User: An arginine on a loop of the target, a YdhG-like domain-containing protein, brings a long, positively charged side chain to the site where this nanobody sits.

The target sequence: MVGKLDSLTFAKKINMRKENFFQPTTSMPTTVDEYLATLPGDVRDALEKLRRTIKSIVPGAEERIAYRIPIFRLERDLVGFSAQRNPQKRLCSFYTMSPPLVKAMKKDLQNYRVSGATIHFIPEKPLPAALVKKIVRARVKELSVKARKYKS

The starting nanobody: EVQLVESGGGLVQAGGFLRLSCELRGSTIDGYAMAWFRQAPGKEREFVAGMFLTTDYAEFVKGRFTISRDNAKSTVYLQMSSLKPEDTAIYFCARVDPSYDYRDPENVDYWGRGTQVTVSS

Folding the sequences together gives this model.
Amino acid sequence: MVGKLDSLTFAKKINMRKENFFQPTTSMPTTVDEYLATLPGDVRDALEKLRRTIKSIVPGAEERIAYRIPIFRLERDLVGFSAQRNPQKRLCSFYTMSPPLVKAMKKDLQNYRVSGATIHFIPEKPLPAALVKKIVRARVKELSVKARKYKS
Amino acid sequence: EVQLVESGGGLVQAGGFLRLSCELRGSTIDGYAMAWFRQAPGKEREFVAGMFLTTDYAEFVKGRFTISRDNAKSTVYLQMSSLKPEDTAIYFCARVDPSYDYRDPENVDYWGRGTQVTVSS
């Protein structure tokens, strides 16, 4: 049934909701610290906790802004995270960047909202540190296997 | 003004192919998830395919469709093959902030107007 909204009305409604949050062309954060400083306190604290957990496994990884979000990199992009650009939504994501990993961890992830290789959460229910560490270690292992293939 | 403009729909025989395109005008797809949804008459709008850093597909796709994007053209594509009559629907392009679950139509920032795909037996 398509009777709720026609295509034009639906598109117009959605576009009006976003006018103030998606037009800044200046002052994009260039560091992860700058990115986090733009967030409301509780969202920032939740992502700082996630960031520290990731760092505990990969202290040598580069932290960068790519794809407009914080990314950890070891020769290749490893994992990332972000908050919803509308701060009133209070939504966060952890990007595993590996559909095979998420498939292999289906049991560990059964109680979490997942879309593709992305795990979604809210600040009040952060991802357990043990889960994050398991994911990061598995991603490091995946990238190490790729590196050995290139050397041969 | 920000607009998603779909094209490439039409009438095709079962087993056939179509390539849908969706161009974002007035903004960027960089940093956003992009998705395709579809809605058949009398049914709820359902997720077909999506991508941000990696691709994702509804189970019914079973390898028949491929989502891709070209950031230089601000365009996302859905390559459809082995089309079946049950694929008949209006197909909608969607942009989603990647902090949302892009499988959920209620999380969509911008919808396209849709393009009709009709698969005859």

What surrounds that arginine?

Expert: It is the target's Arg85, just past a strand carrying Ser82, Ala83 and Gln84. The target also offers aromatic surface at Tyr67 and Tyr95, and more positive charge at Arg68, Lys89 and Arg113. The nanobody meets it mainly through CDR2 and CDR3.

All structures and binding outcomes here are computed predictions, not measurements. Residues are numbered sequentially along each chain, not by an antibody scheme. Each candidate mutates the nanobody and is compared with the template, the best design so far.

User: What does p.Asp97Ser/p.Tyr102Arg do in CDR3?

Expert: It is predicted to weaken binding. Asp97 forms a salt bridge with the target's Arg85 and a hydrogen bond to its backbone, whereas serine only grazes the neighboring Gln84. Arg102 rests against the target's Ser115, as the tyrosine does. Losing the charge pair is the likelier cause, although the mutations come together and the pose shifts.

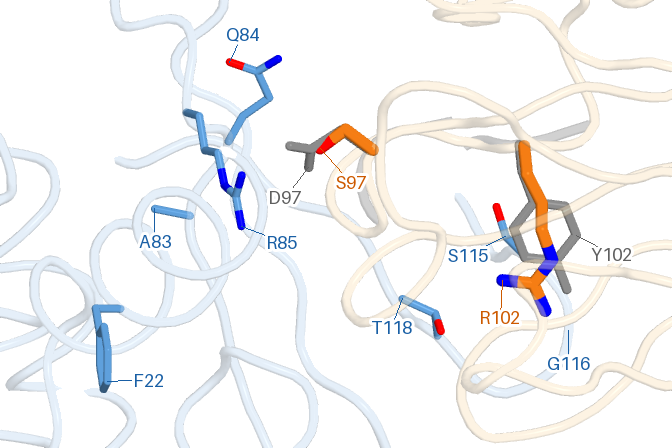
Mutations p.Asp97Ser/p.Tyr102Arg near the target's Gln84, Arg85 and Ser115, with old side chains gray, new ones orange and target residues blue. Throughout, dashed lines are the polar contacts of just the one model drawn; only those that persist from model to model count as bonds in the text.

User: And p.Gly31Ala/p.Arg95Phe, in CDR1 and CDR3?

Expert: That candidate ranks worse. Ala31 keeps glycine's backbone hydrogen bond to the target's Arg85 and adds contact with Arg68, while nanobody position 95 has no lasting target contact either way. The pose moves, however, and the nanobody's Tyr32 and Trp111 lose their packing. Neither mutation can be singled out.

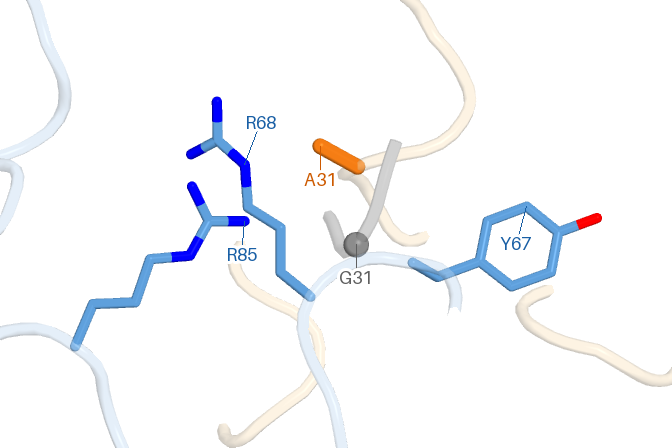
Mutation p.Gly31Ala beside the target's Tyr67, Arg68 and Arg85.

User: How about p.Tyr100Phe, which removes a hydroxyl from CDR3?

Expert: It ranks about the same. The hydrogen bond to the target's Gln84 disappears, but the ring still lies against Gln84, Lys89 and Leu91. The hydroxyl therefore seems to contribute little.

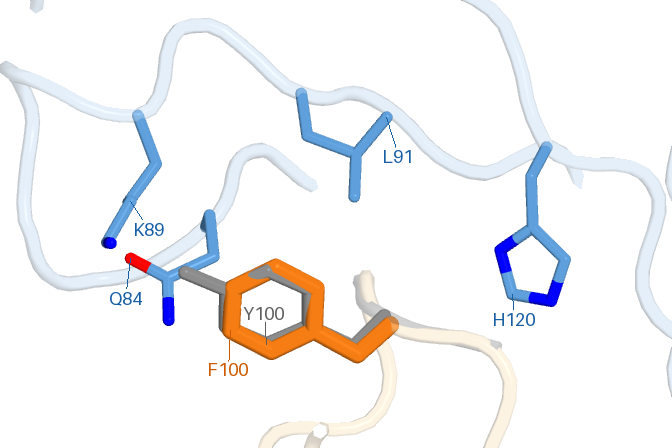
Mutation p.Tyr100Phe among the target's Gln84, Lys89, Leu91 and His120.

User: What about p.Asn107Tyr, later in that loop?

Expert: It is expected neither to help nor to hurt. Asn107 has no persistent partner on the target, and the larger tyrosine merely brushes the target's Arg113. The nanobody's framework Trp111 also leaves the target's Phe10 and Ile14, which suggests that this contact is dispensable.

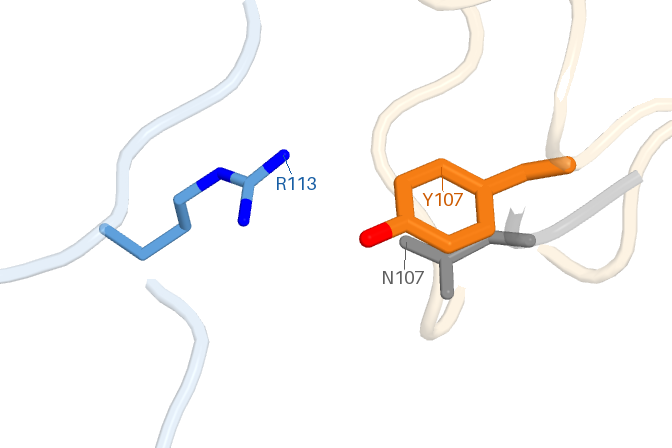
Mutation p.Asn107Tyr near the target's Arg113.

User: How does p.Tyr32Asn/p.Asp109Tyr fare?

Expert: Predicted binding is essentially unchanged. In CDR1, Asn32 replaces the ring's packing against the target's Arg85 with a hydrogen bond. In CDR3, Tyr109 leans on the target's Lys18, which aspartate only skims. The pose shifts and some packing elsewhere goes, so gains and losses may cancel.

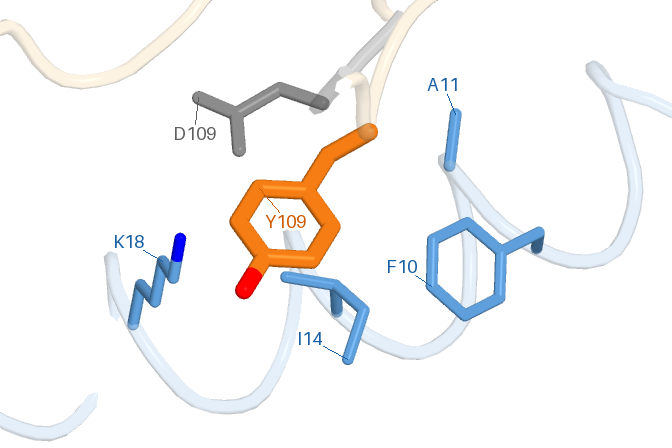
Mutation p.Asp109Tyr near the target's Ile14 and Lys18, with the old binder laid onto the new pose.

User: What happens with p.Gly31Asn/p.Asp101Asn?

Expert: The pair is computed to be unfavorable. Asn31 keeps the backbone hydrogen bond to the target's Arg85 and adds packing against Arg68 and Arg85. In CDR3, neutral Asn101 gives up aspartate's salt bridge with the target's Arg113 and touches Ser115 instead. The lost charge may matter, but so may replacing the flexible Gly31, a change shared with another candidate that ranks worse.

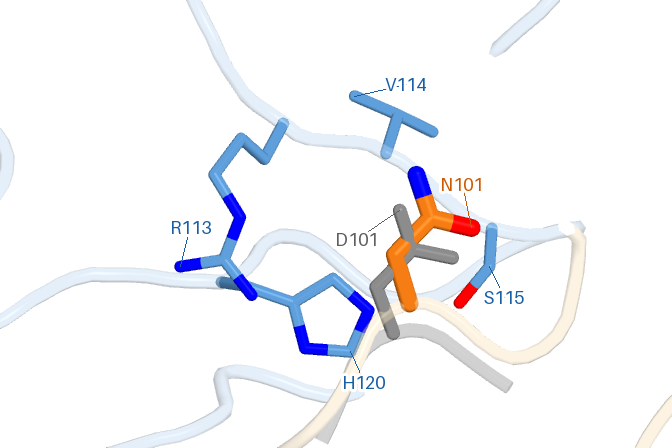
Mutation p.Asp101Asn near the target's Arg113, Ser115 and His120.

User: And p.Arg103Val/p.Val108Thr, both in CDR3?

Expert: By the model, this candidate is about as likely to bind as the template. Arg103 lies against the target's Ser115, a contact the shorter valine loses, and neither residue at nanobody position 108 engages the target consistently. The arginine's contact appears to be of little consequence.

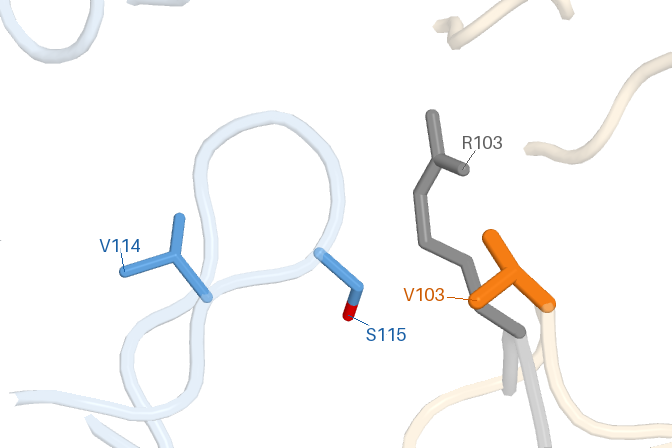
Mutation p.Arg103Val beside the target's Val114 and Ser115.

User: What does p.Tyr102Lys do on its own?

Expert: The ranking hardly moves. Tyrosine packs against the target's Ser115, while lysine donates a hydrogen bond to that residue's backbone. This loop apparently accepts either a ring or a flexible polar chain as its neighbor.

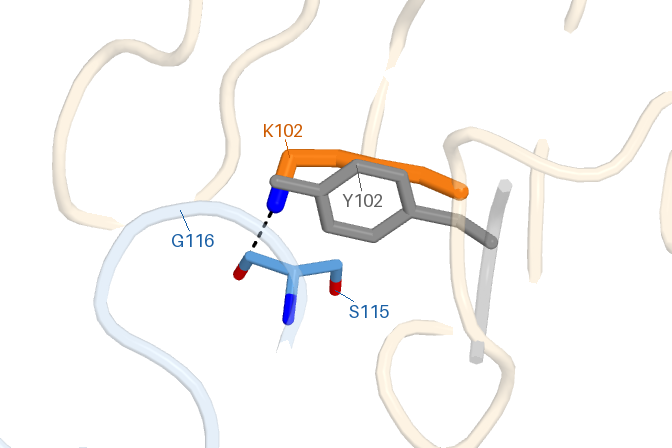
Mutation p.Tyr102Lys beside the target's Ser115 and Gly116.

User: How about p.Asp101His/p.Tyr110Gln?

Expert: Together they are computed to be neutral. His101 loses the salt bridge but packs against the target's Arg113 and His120, and Gln110 drops tyrosine's contact with the target's Asn15. An acid at nanobody position 101 thus looks optional, perhaps because ring packing can compensate.

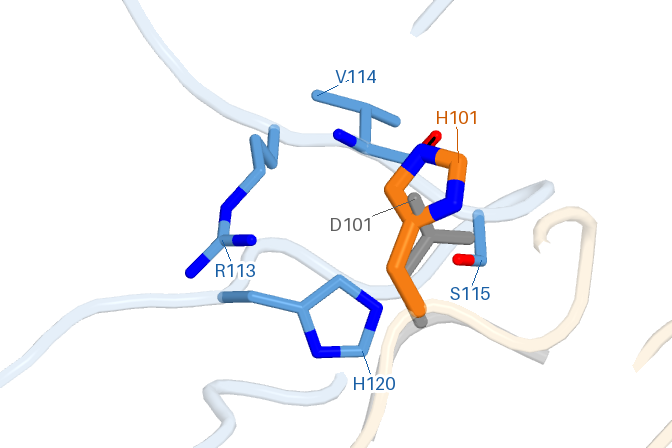
Mutation p.Asp101His near the target's Arg113, Ser115 and His120.

User: What about p.Ser99Phe/p.Tyr100Thr, in the middle of CDR3?

Expert: This candidate is far less likely to bind, by the model. Ser99 nestles against the target's strands, hydrogen bonding to Ser82, Ala83 and Gln84 and, through its backbone, to Ser93 and His120. The variant yields no reliable placement, so its contacts cannot be read. Phenylalanine is plausibly too large for that space, though Thr100 also removes a ring's packing.

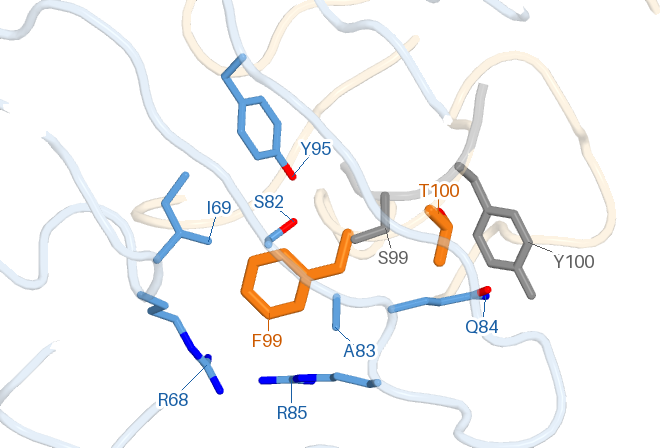
Mutations p.Ser99Phe/p.Tyr100Thr with the target's Ser82, Ala83, Gln84 and Tyr95.

User: And p.Thr54Ser/p.Tyr100Gly, in CDR2 and CDR3?

Expert: The pair is predicted to strengthen binding greatly, and this candidate becomes the template. Ser54 loses threonine's contact with the target's Met97, stays against Pro99 and gains a hydrogen bond to the backbone of Ala117. Gly100 gives up the ring's contacts and only grazes the target.

In the shifted pose, the nanobody's Ser99 reaches the target's Cys92, and its Asp109 forms a salt bridge with the target's Lys89. Removing the ring may let CDR3 settle more closely, but neither mutation appears alone, so the credit stays with the pair.

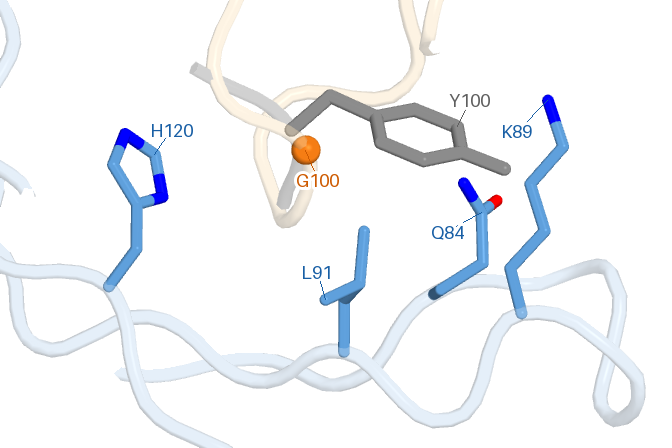
Mutation p.Tyr100Gly among the target's Gln84, Lys89, Leu91 and His120.

User: On that template, what does p.Asp97Leu/p.Asp104Gln do?

Expert: It is expected to hurt. Leu97 loses the salt bridge and hydrogen bond to the target's Arg85 and makes only glancing contact with Asn86. Gln104 loses the salt bridge that aspartate makes with the target's Arg113. Removing acids from such a positively charged surface probably explains the decline, though their shares are unknown.

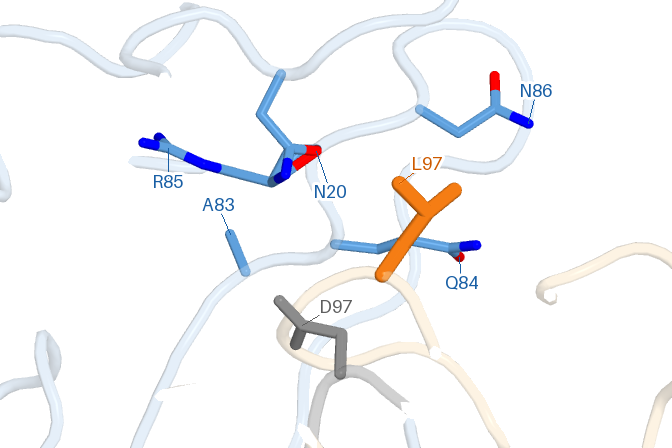
Mutation p.Asp97Leu near the target's Gln84, Arg85 and Asn86.

User: And p.Asp97Gly/p.Arg103Lys?

Expert: It ranks worse than the template. Gly97 keeps none of aspartate's hold on the target's Gln84 and Arg85, while Lys103 retains a positive charge and a faint contact with the target's Ser115. The nanobody's Pro98 also loses backbone hydrogen bonds as the pose moves. Candidates with serine, leucine and glycine at 97 all fall behind, which points to the aspartate, although each carries a second mutation.

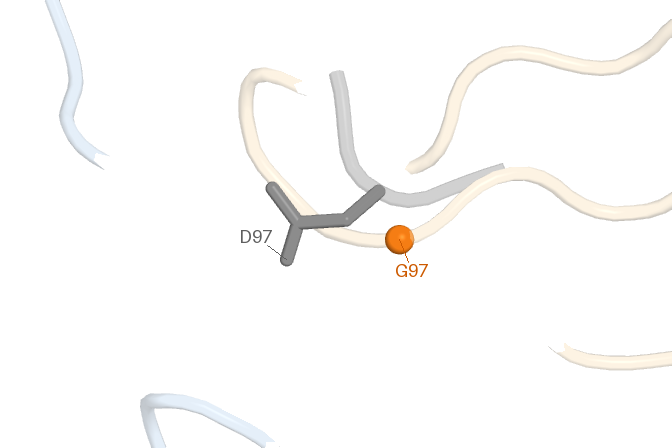
Mutation p.Asp97Gly, with the old binder laid onto the new pose and no target residue close enough to be drawn.

User: What happens with p.Phe52Ile/p.Tyr102Trp?

Expert: The combination is computed to be strongly unfavorable, and no trustworthy pose emerges. In the template, CDR2's Phe52 lies against the target's Tyr67, Ile69 and Tyr95, and Tyr102 against the target's Ser115. Branched isoleucine may cover that hydrophobic patch less well than a flat ring, or tryptophan may crowd the Ser115 loop. The result cannot separate these possibilities.

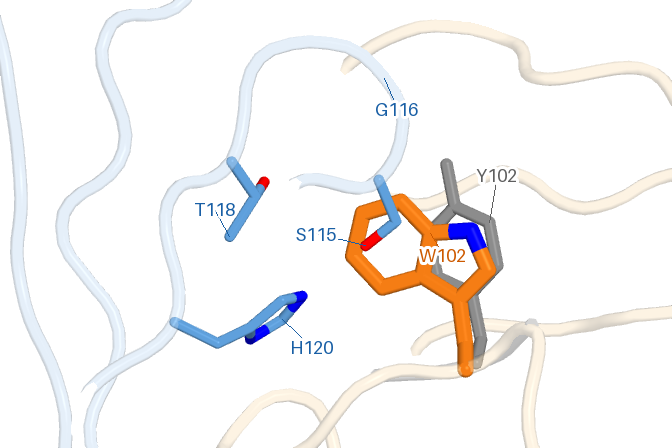
Mutation p.Tyr102Trp near the target's Ser115, Gly116 and His120, with the variant laid onto the earlier design's pose.

User: How does p.Ser99Gly/p.Asn107Asp fare?

Expert: It is expected to help, and both mutations join the template. Gly99 gives up serine's side-chain contacts, but its backbone hydrogen bonds to the target's Ser82, Ser93 and Tyr95. Asn107 only brushes the target's Lys89, whereas Asp107 forms a salt bridge with it. A more pliable loop and a complementary charge could both contribute, and the pose shifts as well.

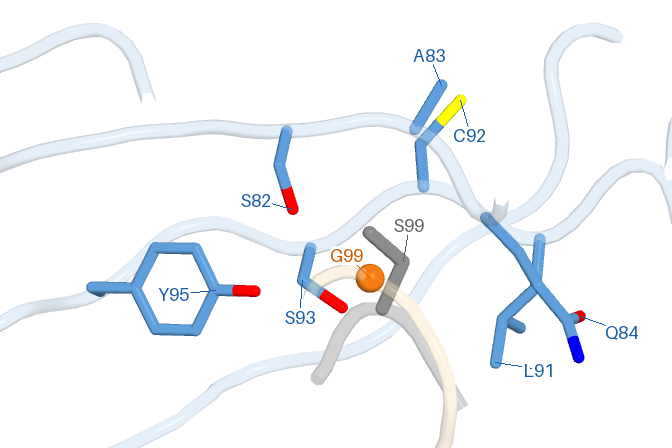
Mutation p.Ser99Gly among the target's Ser82, Gln84, Ser93 and Tyr95.

User: And p.Pro98Tyr, also in CDR3?

Expert: It is predicted to strengthen binding, so it is carried forward. In the template, Pro98 packs only against the target's Ile69. Tyrosine extends that packing to the target's Tyr35, Arg68 and Arg85, and hydrogen bonds to Tyr35 and the backbone of Arg68. Its own backbone also pairs with that of the target's Arg85.

As the pose adjusts, the nanobody's Asp97 gains hydrogen bonds to the target's Gln84 and Asn86, while its Phe52 leaves the target's Tyr67. The gain belongs to this single mutation, probably because a ring with a polar tip suits a site that is partly hydrophobic and partly polar.

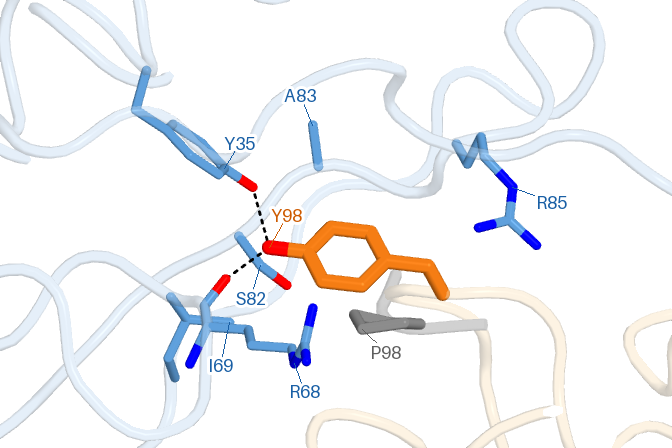
Mutation p.Pro98Tyr among the target's Tyr35, Arg68, Ile69 and Arg85, with the old binder laid onto the new pose.

User: Which design ranks best overall?

Expert: The last candidate, carrying p.Thr54Ser/p.Pro98Tyr/p.Ser99Gly/p.Tyr100Gly/p.Asn107Asp. It ranks far better than the start, and its modeled interface is confident.

The final nanobody: EVQLVESGGGLVQAGGFLRLSCELRGSTIDGYAMAWFRQAPGKEREFVAGMFLSTDYAEFVKGRFTISRDNAKSTVYLQMSSLKPEDTAIYFCARVDYGGDYRDPEDVDYWGRGTQVTVSS

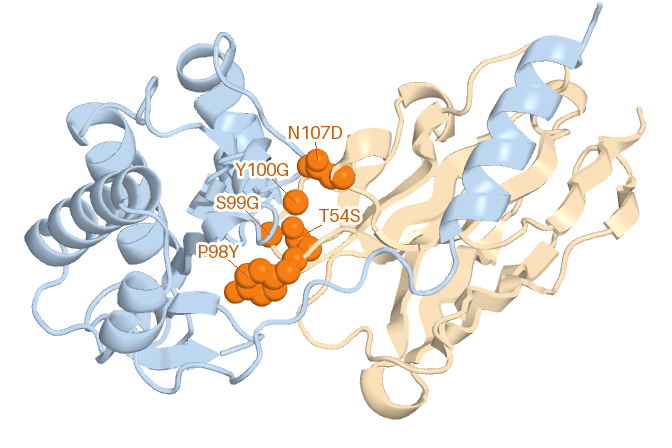
The whole final complex, with the target pale blue, the binder pale orange and side chains that differ from the start as orange spheres.

User: So what does this target want from a binder?

Expert: The predictions favor a CDR3 built around the target's Arg85, with aspartate at nanobody position 97 to pair with its charge and tyrosine at 98 to reach the target's Tyr35, Arg68 and Ile69. They favor glycines at nanobody positions 99 and 100 and serine at 54, though each arrives with a partner mutation.

In the final model, the nanobody's Phe52 and Leu53 cover the hydrophobic patch around the target's Tyr95. Acids meet the surrounding positive charges: the nanobody's Asp30 pairs with the target's Arg68, its Asp101 and Asp104 with Arg113, and its Asp107 with Lys89. Nanobody positions 103 and 108 to 110 appear more forgiving.

The predictions argue against removing the nanobody's Asp97. With less certainty, since the evidence comes from paired mutations, they also discourage replacing its Gly31, giving up the ring at 52, or placing a bulky side chain at 99 or tryptophan at 102.